Engineer: Our target is the nickel-type superoxide dismutase maturation protease from Streptomyces, possibly just one domain of it.
Target sequence: MAEDGREPGALLGIAEVWGPSMYPTLRHGDQLLVHYRAAVRPGDVAVLRHPLQQDLLIVKRLIERRHGGWWVLGDNPGAEGDSRVFGTVPEELLLGRVRVRYRPLGDQRGPRAVASWLVSALRPVAAERSLSRRLRAR
Starting binder sequence: MSLENRASLNKIFENMIKVGFPGDDFDINDPNDREKFDLVEEFIDVLEEVRSEGKATEALEELLSDFQEALERLEELAA

In silico complex, binder last:
Amino acid sequence: MAEDGREPGALLGIAEVWGPSMYPTLRHGDQLLVHYRAAVRPGDVAVLRHPLQQDLLIVKRLIERRHGGWWVLGDNPGAEGDSRVFGTVPEELLLGRVRVRYRPLGDQRGPRAVASWLVSALRPVAAERSLSRRLRAR
Amino acid sequence: MSLENRASLNKIFENMIKVGFPGDDFDINDPNDREKFDLVEEFIDVLEEVRSEGKATEALEELLSDFQEALERLEELAA
Repeated sequence: MAEDGREPGALLGIAEVWGPSMYPTLRHGDQLLVHYRAAVRPGDVAVLRHPLQQDLLIVKRLIERRHGGWWVLGDNPGAEGDSRVFGTVPEELLLGRVRVRYRPLGDQRGPRAVASWLVSALRPVAAERSLSRRLRAR
Repeated sequence: MSLENRASLNKIFENMIKVGFPGDDFDINDPNDREKFDLVEEFIDVLEEVRSEGKATEALEELLSDFQEALERLEELAA
């Protein structure tokens, strides 16, 4: 699940990750740069509207193009709120592509937290171009 | 990537969050939108420096391509 504060028509925006469905790729509280209406390919991470509750935004990995849309999965094998539950997400519900995540420093300001933030706060979100990334129950 | 470049990317990205991101209503004559444009250019500049300092990864190239595409769109809106 994600929250997006940008209005329709934006080029770039921020969505915040809620919950564990993309762990370990993304964590709760990560801020995602969303490139709205960008072209996508299998393996990309995207923000979409939930097909059964379309005011709800979700973040999933695009697995394969299906008739009229995308089969999407979360990266967390222990979470199943994805196409395994709700099926193919129609193409018109795909909002944008995610290629970077920002992990804010937060309230902990110790030397270890600051060093981790400096090194790793901003990271690309890698596209998964290999089928061997994990065995998925699909 | 050097620590200097990592700190720069973090700081520029936080500034983008603070200032806001450009949209389809972009107006180059608005000083606030010009600042958004400048931040996108600055982020691209640092990404290009990171690329020149080491092996380009597919993830870095795709991220740079995303930002360059956004910049191109902004230049179209400014024309």
Structures and binding effects alike are computed by a model that predicts and scores the complex; nothing here is measured.

Engineer: Round one changes two positions on the binder's first helix, Leu3Ala and Asn10Glu. What do the original residues do?

Analyst: Binder Leu3 grazes target Leu118 and Val119. Binder Asn10 rests against target Trp117, and its side chain hydrogen-bonds to that residue's backbone. With both changes, predicted affinity is far lower, and the model finds no binding pose it trusts. A likely reason is that the pair removes greasy surface at 3 and puts a longer, charged side chain where a compact neutral amide sat. The two changes come together, so neither can be blamed alone. The start remains the running best.

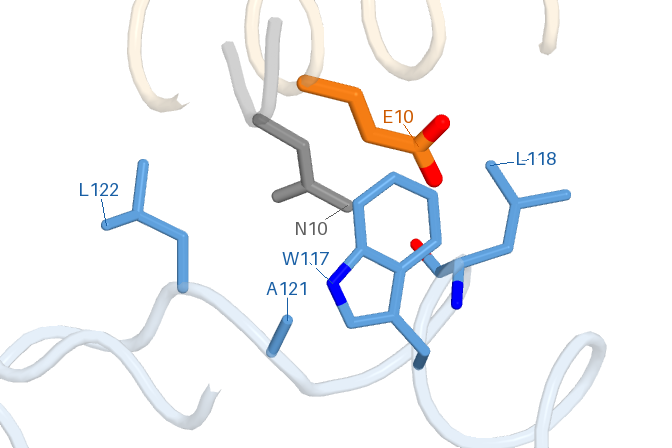
Close-up of binder Asn10Glu laid onto the earlier design's pose, with the old side chain gray, the new one orange, and target residues Trp117, Leu118, Ala121 and Leu122 blue. These views use one predicted model apiece and draw its polar contacts as dashes; the text counts only contacts that most of the models share.

Engineer: Round two returns to position 10 with Asn10Trp, and adds Glu62Tyr on the third helix. What is at stake at 62?

Analyst: Binder Glu62 forms salt bridges with target Arg41, Arg99 and Arg129, and its backbone hydrogen-bonds to Arg99. Asn10 still has its contacts with Trp117. The double change is predicted to be strongly deleterious, again without a credible pose. Tyrosine has no negative charge to offer those arginines, and tryptophan is much bulkier than asparagine; either could contribute. The start stays in place.

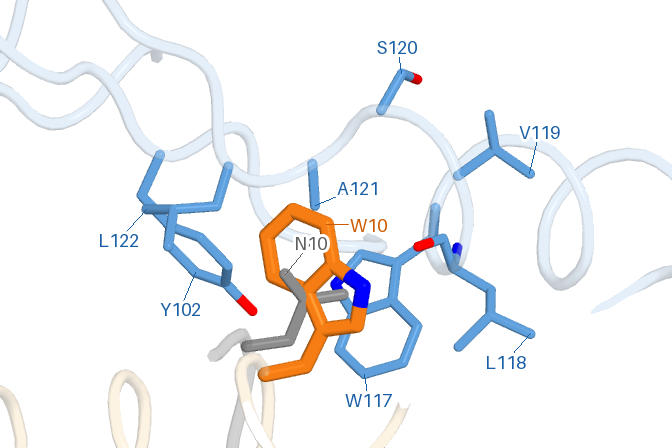
Close-up of binder Asn10Trp laid onto the earlier pose, beside target residues Tyr102, Trp117, Leu118 and Leu122.

Engineer: Round three combines Leu9Phe on helix one with Phe43Gly on helix two. Do they share a neighbor?

Analyst: They do: target Leu122. Binder Leu9 only brushes it, while Phe43 rests firmly against it. By the score, this variant is far inferior to the running best, and no pose is reliable enough to read contacts from. Glycine has no side chain, so the contact Phe43 made with Leu122 has nothing to replace it at that position, and glycine also tends to loosen helices. The larger residue at 9 evidently doesn't compensate. Nothing is carried forward.

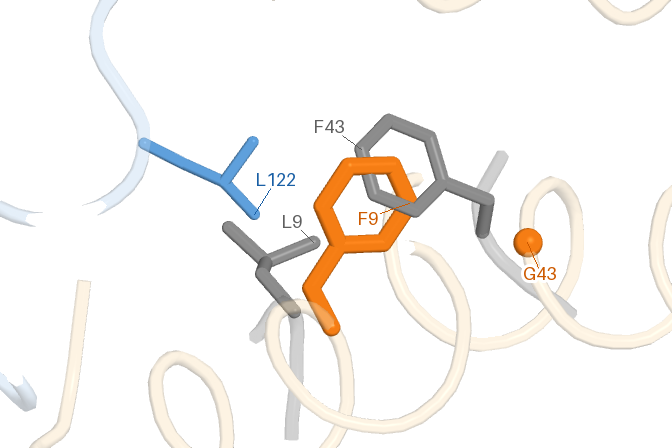
Close-up of binder Leu9Phe and Phe43Gly near target Leu122.

Engineer: Round four is a single change, Pro22Phe, in the loop after helix one. What does the proline do there?

Analyst: Its backbone hydrogen-bonds with the backbone of target Leu11. Phenylalanine could in principle offer more greasy surface to this part of the target. Yet predicted affinity decreases sharply, and the pose is lost. Because this change stands alone, the result belongs to position 22. Proline is compact and rigid, phenylalanine large and flexible, so the loop probably cannot take the swap without disturbing its place against the target. The start holds.

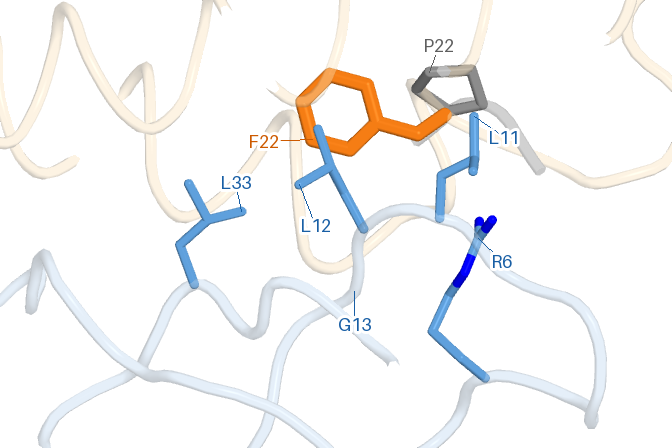
Close-up of binder Pro22Phe laid onto the earlier pose, with target residues Leu11, Leu12, Gly13 and Leu33.

Engineer: Round five pairs Ala7Phe on helix one with Phe21Gly in the loop. One side chain grows and another disappears. What were they touching?

Analyst: Binder Ala7 lightly touches target Leu118. Binder Phe21 sits against target Leu12, Ile14 and Leu33, a thoroughly greasy patch. The variant is predicted to bind much more weakly, with no dependable pose. Losing the aromatic ring at 21 would leave that patch uncovered, which is a plausible cause, though the added bulk at 7 may hurt too. The running best is unchanged.

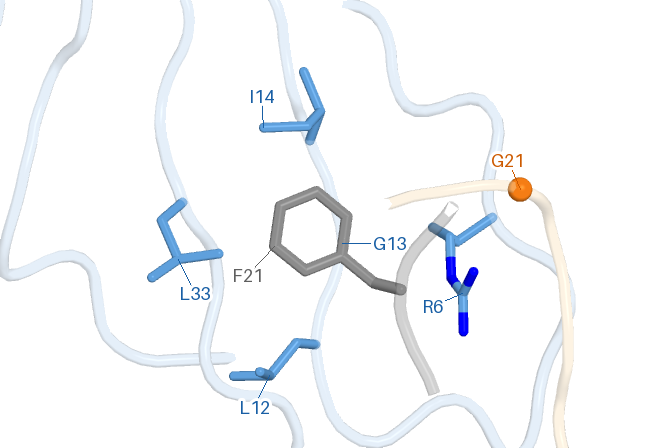
Close-up of binder Phe21Gly laid onto the earlier pose, with target residues Leu12, Gly13, Ile14 and Leu33.

Engineer: Round six brings Arg6Leu and Leu9Glu, both on helix one. Arg6 lies near a target arginine, so is its charge a liability?

Analyst: It does sit close to target Arg123, a like charge. But its side chain also hydrogen-bonds to the backbone of target Val119 and rests against that residue. Leu9 touches Leu122 lightly. Together the changes are predicted to be severely deleterious, and the pose is no longer trustworthy. Leucine cannot make the hydrogen bond, and a charged glutamate suits a greasy neighbor such as Leu122 poorly. Which matters more is unresolved. The start stays.

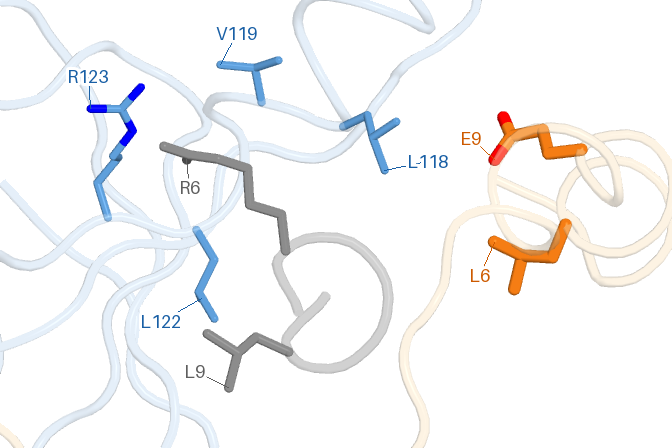
Close-up of binder Arg6Leu and Leu9Glu laid onto the earlier pose, with target residues Leu118, Val119, Leu122 and Arg123.

Engineer: Round seven tries position 6 again, as Arg6Trp, alongside Leu3Ile. Does a large aromatic residue do any better?

Analyst: The old contacts are those already described: Arg6 with Val119, and Leu3 grazing Leu118 and Val119. Predicted affinity is lower than the running best, though this time the complex keeps its pose. Trp6 spreads over target Val119, Leu122 and Pro124, and Ile3 now presses on Val119. So greasy contact grows while the hydrogen bond from position 6 disappears, and that lost polar contact may be part of the cost. The start continues.

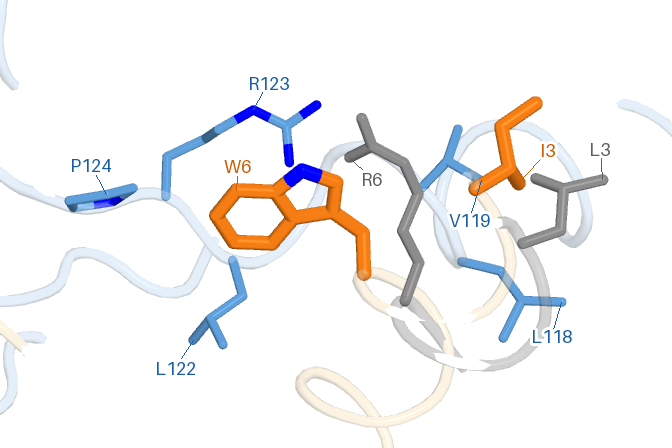
Close-up of binder Arg6Trp and Leu3Ile, with target residues Val119, Leu122, Arg123 and Pro124.

Engineer: Round eight changes Glu14Tyr on helix one and Asp24Asn in the loop. What do the two acids hold?

Analyst: Binder Glu14 hydrogen-bonds to target Tyr102 and rests against it. Binder Asp24 pairs with target Gly9 backbone to backbone, touches that glycine, and forms a salt bridge with Arg37. The variant is inferior by the score. Tyr14 leaves Tyr102 and leans on Trp117 instead, while Asn24 keeps hold of Gly9, now through its side chain, but has no charge for Arg37. Losing either polar link could explain the drop. Neither change is kept.

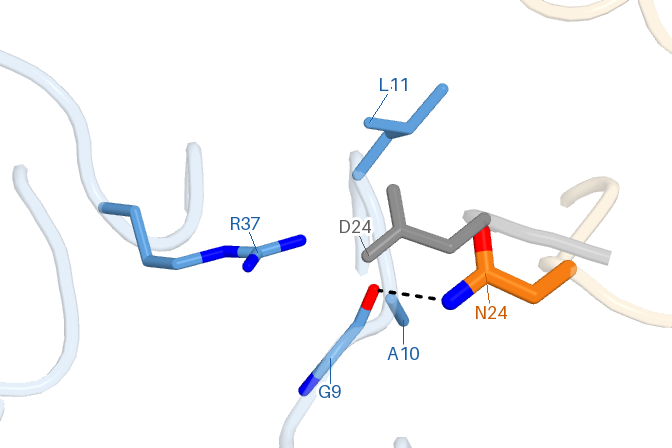
Close-up of binder Asp24Asn, with target residues Gly9, Ala10, Leu11 and Arg37.

Engineer: Round nine is Asn10Gln with Glu14Arg. Glutamine carries the same amide as asparagine on a longer chain. Is that close enough?

Analyst: Recall that Asn10 is bonded to the backbone of Trp117, and Glu14 to Tyr102. The pair is predicted to bind more weakly than the running best. Gln10 shifts to target Leu122 and loses the hydrogen bond, and Arg14 still lies against Tyr102 but without one. The extra length at 10 seems to matter even with the amide preserved, although the change at 14 clouds that reading. The start remains.

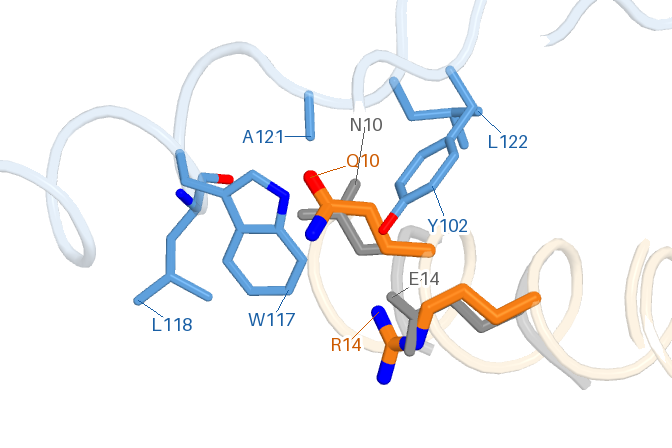
Close-up of binder Asn10Gln and Glu14Arg, with target residues Tyr102, Trp117, Leu118 and Leu122.

Engineer: Round ten moves off the interface: Glu41Lys on helix two and Glu76Ala on helix three. Do these residues touch the target at all?

Analyst: Neither has a lasting contact with it, before or after. Even so, predicted affinity increases, and both changes are carried forward. The contacts don't explain this; indeed, Asp24 loses its salt bridge with target Arg37. One possibility is that removing two negative charges from a very acidic binder helps indirectly, but that is a guess, and the two effects are not separated.

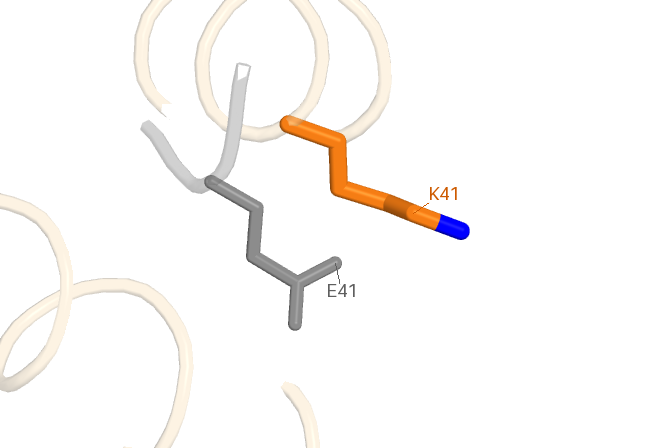
Close-up of binder Glu41Lys, with no target residue close enough to be drawn.

Engineer: Round eleven builds on that design with Asn5Gln on helix one and Lys36Tyr on helix two. Are these also remote?

Analyst: Yes, neither original residue holds a steady target contact. The new variant is superior by the score, so it becomes the running best. Tyr36 just reaches target Leu12, and Gln5 touches nothing. Meanwhile Arg6 loses its packing against Val119, and Asp66 a salt bridge with Arg99. An aromatic ring near a leucine is reasonable chemistry, but so faint a contact hardly accounts for the gain, and the cause stays open.

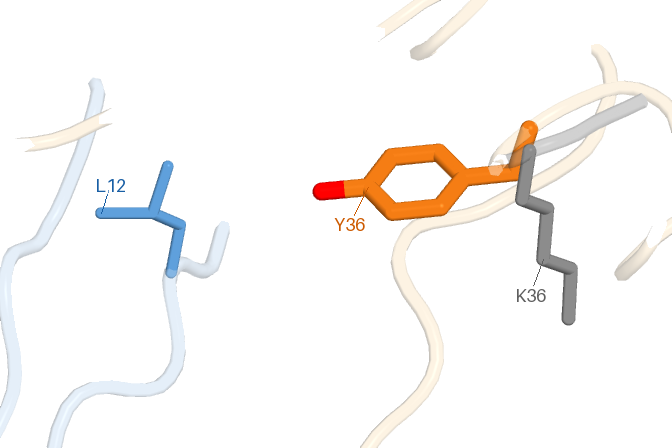
Close-up of binder Lys36Tyr, with target residue Leu12.

Engineer: Round twelve tests Asn10Tyr together with Phe67Arg on helix three. What does Phe67 cover?

Analyst: Target Leu12 and Leu33. Asn10 still has its hydrogen bond to the Trp117 backbone. Predicted affinity falls steeply, and the model no longer settles on a believable pose. Arginine puts a charge against two greasy leucines, and tyrosine is another oversized replacement at 10, so both changes are suspects. The design from round eleven is retained.

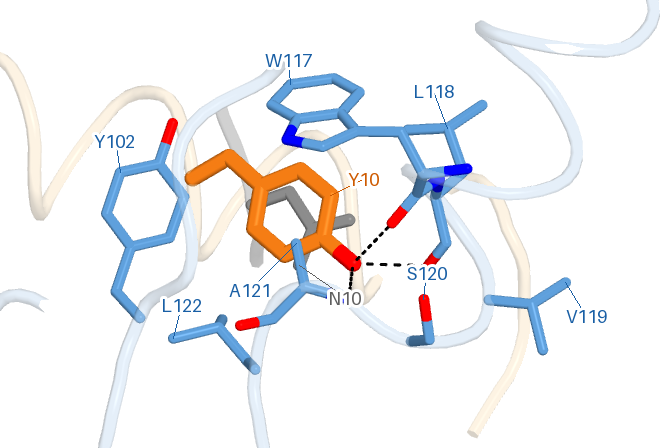
Close-up of binder Asn10Tyr, with target residues Tyr102, Trp117, Leu118 and Leu122.

Engineer: Round thirteen is Ala7Glu plus Glu62Asp. At 62 the charge stays but the side chain shortens. What changes?

Analyst: In the running best, Glu62 rests against target Arg99 and forms a salt bridge with it, and Ala7 grazes Leu118. The pair is predicted to be neutral. Asp62 retains both the packing and the salt bridge, and Glu7 gains a firmer hold on Leu118. Keeping the negative charge at 62 probably preserves what counts there, though two opposing effects could also cancel. With no gain, the changes are not adopted.

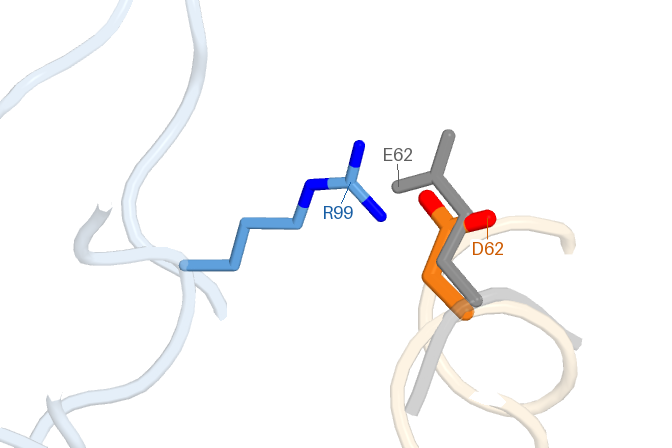
Close-up of binder Glu62Asp, with target residue Arg99.

Engineer: Round fourteen changes Ile17Tyr on helix one and Phe43Asn on helix two. What surrounds Ile17?

Analyst: Target Ile14, Gln31 and Tyr102, while Phe43 again lies against Leu122. This variant is predicted to bind far more weakly, and no pose can be relied on. Asparagine is small and polar, a poor partner for Leu122, and tyrosine may be too large for the space isoleucine fills. The data don't divide the loss between them. The running best stands.

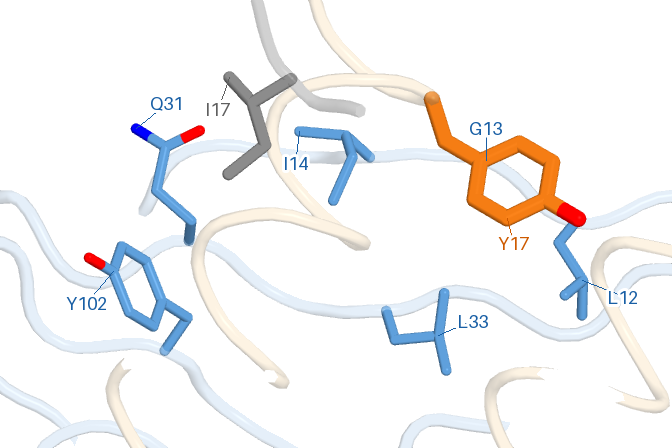
Close-up of binder Ile17Tyr laid onto the earlier pose, with target residues Ile14, Gln31, Leu33 and Tyr102.

Engineer: Round fifteen is Glu14Lys with Phe21Tyr. The second adds just a hydroxyl to the ring. What are the starting contacts?

Analyst: Glu14 hydrogen-bonds to and rests against target Tyr102; Phe21 covers Leu12, Gly13, Ile14 and Leu33. By the score the pair is far inferior, even though a pose survives. Lys14 merely skims Tyr102, with no hydrogen bond, and Tyr21 no longer reaches Leu33. A polar hydroxyl in a greasy patch is a plausible cost, as is the lost bond at 14. Neither change goes forward.

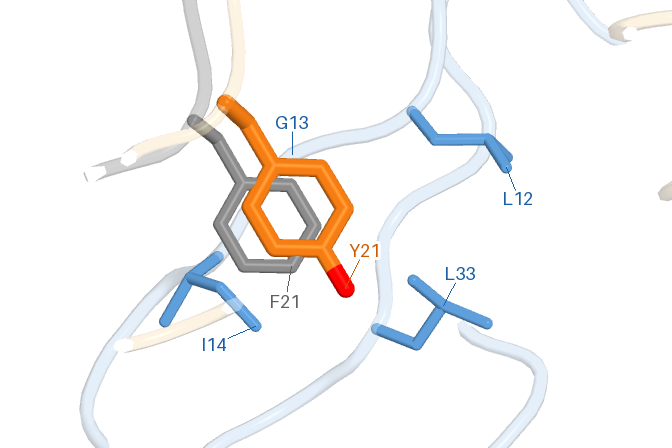
Close-up of binder Phe21Tyr, with target residues Leu12, Gly13, Ile14 and Leu33.

Engineer: Round sixteen is Phe13Leu alone, one greasy residue for another. What does the ring touch?

Analyst: Target Ile14, Leu33, Tyr102 and Leu122. Predicted affinity decreases, and here the change is isolated. Leu13 keeps only Tyr102. Neighboring Leu9 and Asn10 pick up contacts with Leu122 and Tyr102, but they don't make up the difference. The smaller side chain likely can't span the patch that the aromatic ring covers. The running best is unaltered.

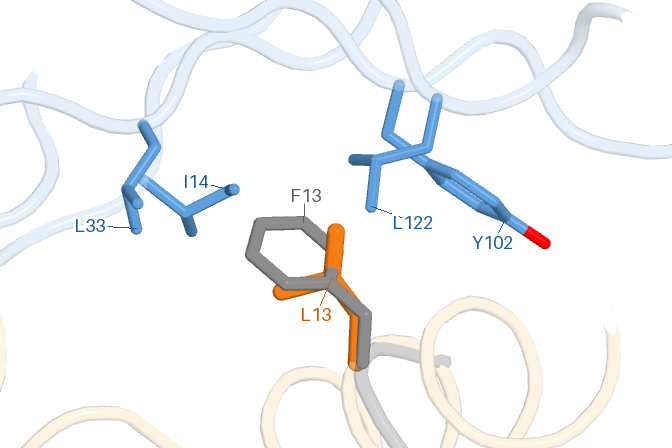
Close-up of binder Phe13Leu, with target residues Ile14, Leu33, Tyr102 and Leu122.

Engineer: Round seventeen is also a single change, Ala70Glu on helix three. What does the alanine touch?

Analyst: Target Leu12. The glutamate is predicted to be beneficial, so it joins the running best. Glu70 still rests against Leu12, and elsewhere Arg6 regains its packing on Val119 while Asp24 pairs with the backbone of Pro8. Some contacts go, including Asp66's hydrogen bond to His35. The longer side chain may cover Leu12 better, but the contacts don't clearly explain the gain.

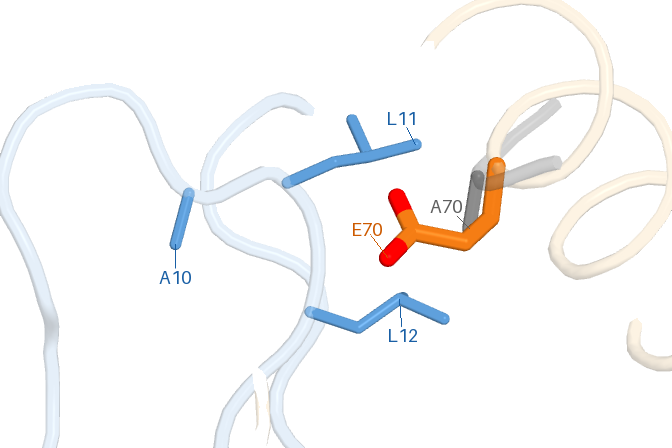
Close-up of binder Ala70Glu, with target residues Ala10, Leu11 and Leu12.

Engineer: Where does that leave the design?

Analyst: The overall best is the design from round seventeen. It carries Asn5Gln, Lys36Tyr, Glu41Lys, Ala70Glu and Glu76Ala, and its predicted affinity is far higher than the start's.
Final binder sequence: MSLEQRASLNKIFENMIKVGFPGDDFDINDPNDREYFDLVKEFIDVLEEVRSEGKATEALEELLSDFQEELERLEALAA

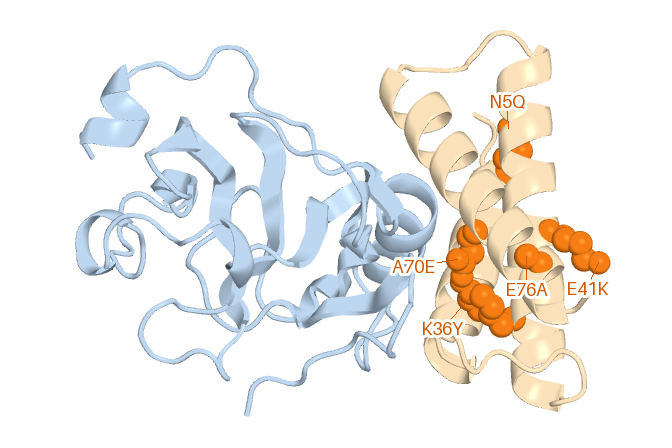
The whole final complex, with the target pale blue, the binder pale orange, and the side chains that differ from the start shown as orange spheres.

Engineer: What, then, does this target want from a binder?

Analyst: The predictions favor a greasy core framed by polar anchors. In the core, binder Phe13, Ile17, Phe21, Phe43 and Phe67 cover target Leu12, Ile14, Leu33, Tyr102 and Leu122. Phe13 has the clearest support, since leucine alone is worse there; the others were tested only in pairs, so their individual weight is less certain. Shrinking these residues or making them polar is best avoided.

Engineer: And the anchors?

Analyst: At 10, keep a compact amide that bonds to the Trp117 backbone; every larger replacement does worse, always alongside another change. At 14, glutamate holds Tyr102, and tyrosine, arginine and lysine all lose that hydrogen bond, again in pairs. Arg6 appears worth keeping for its bond to Val119, despite nearby Arg123. On helix three, acids at 62 and 66 face target Arg97 and Arg99; at 62, aspartate looks tolerable and tyrosine risky. Pro22 should stay, as phenylalanine alone is predicted to ruin the pose.

Engineer: Where is there room to improve?

Analyst: At the edge and beyond it. Glutamate at 70 is favored on its own, and the paired changes at 41 and 76, then at 5 and 36, also raise predicted affinity with little or no direct contact. The predictions favor leaving the core alone and exploring such outlying positions, while accepting that their benefit is not yet explained.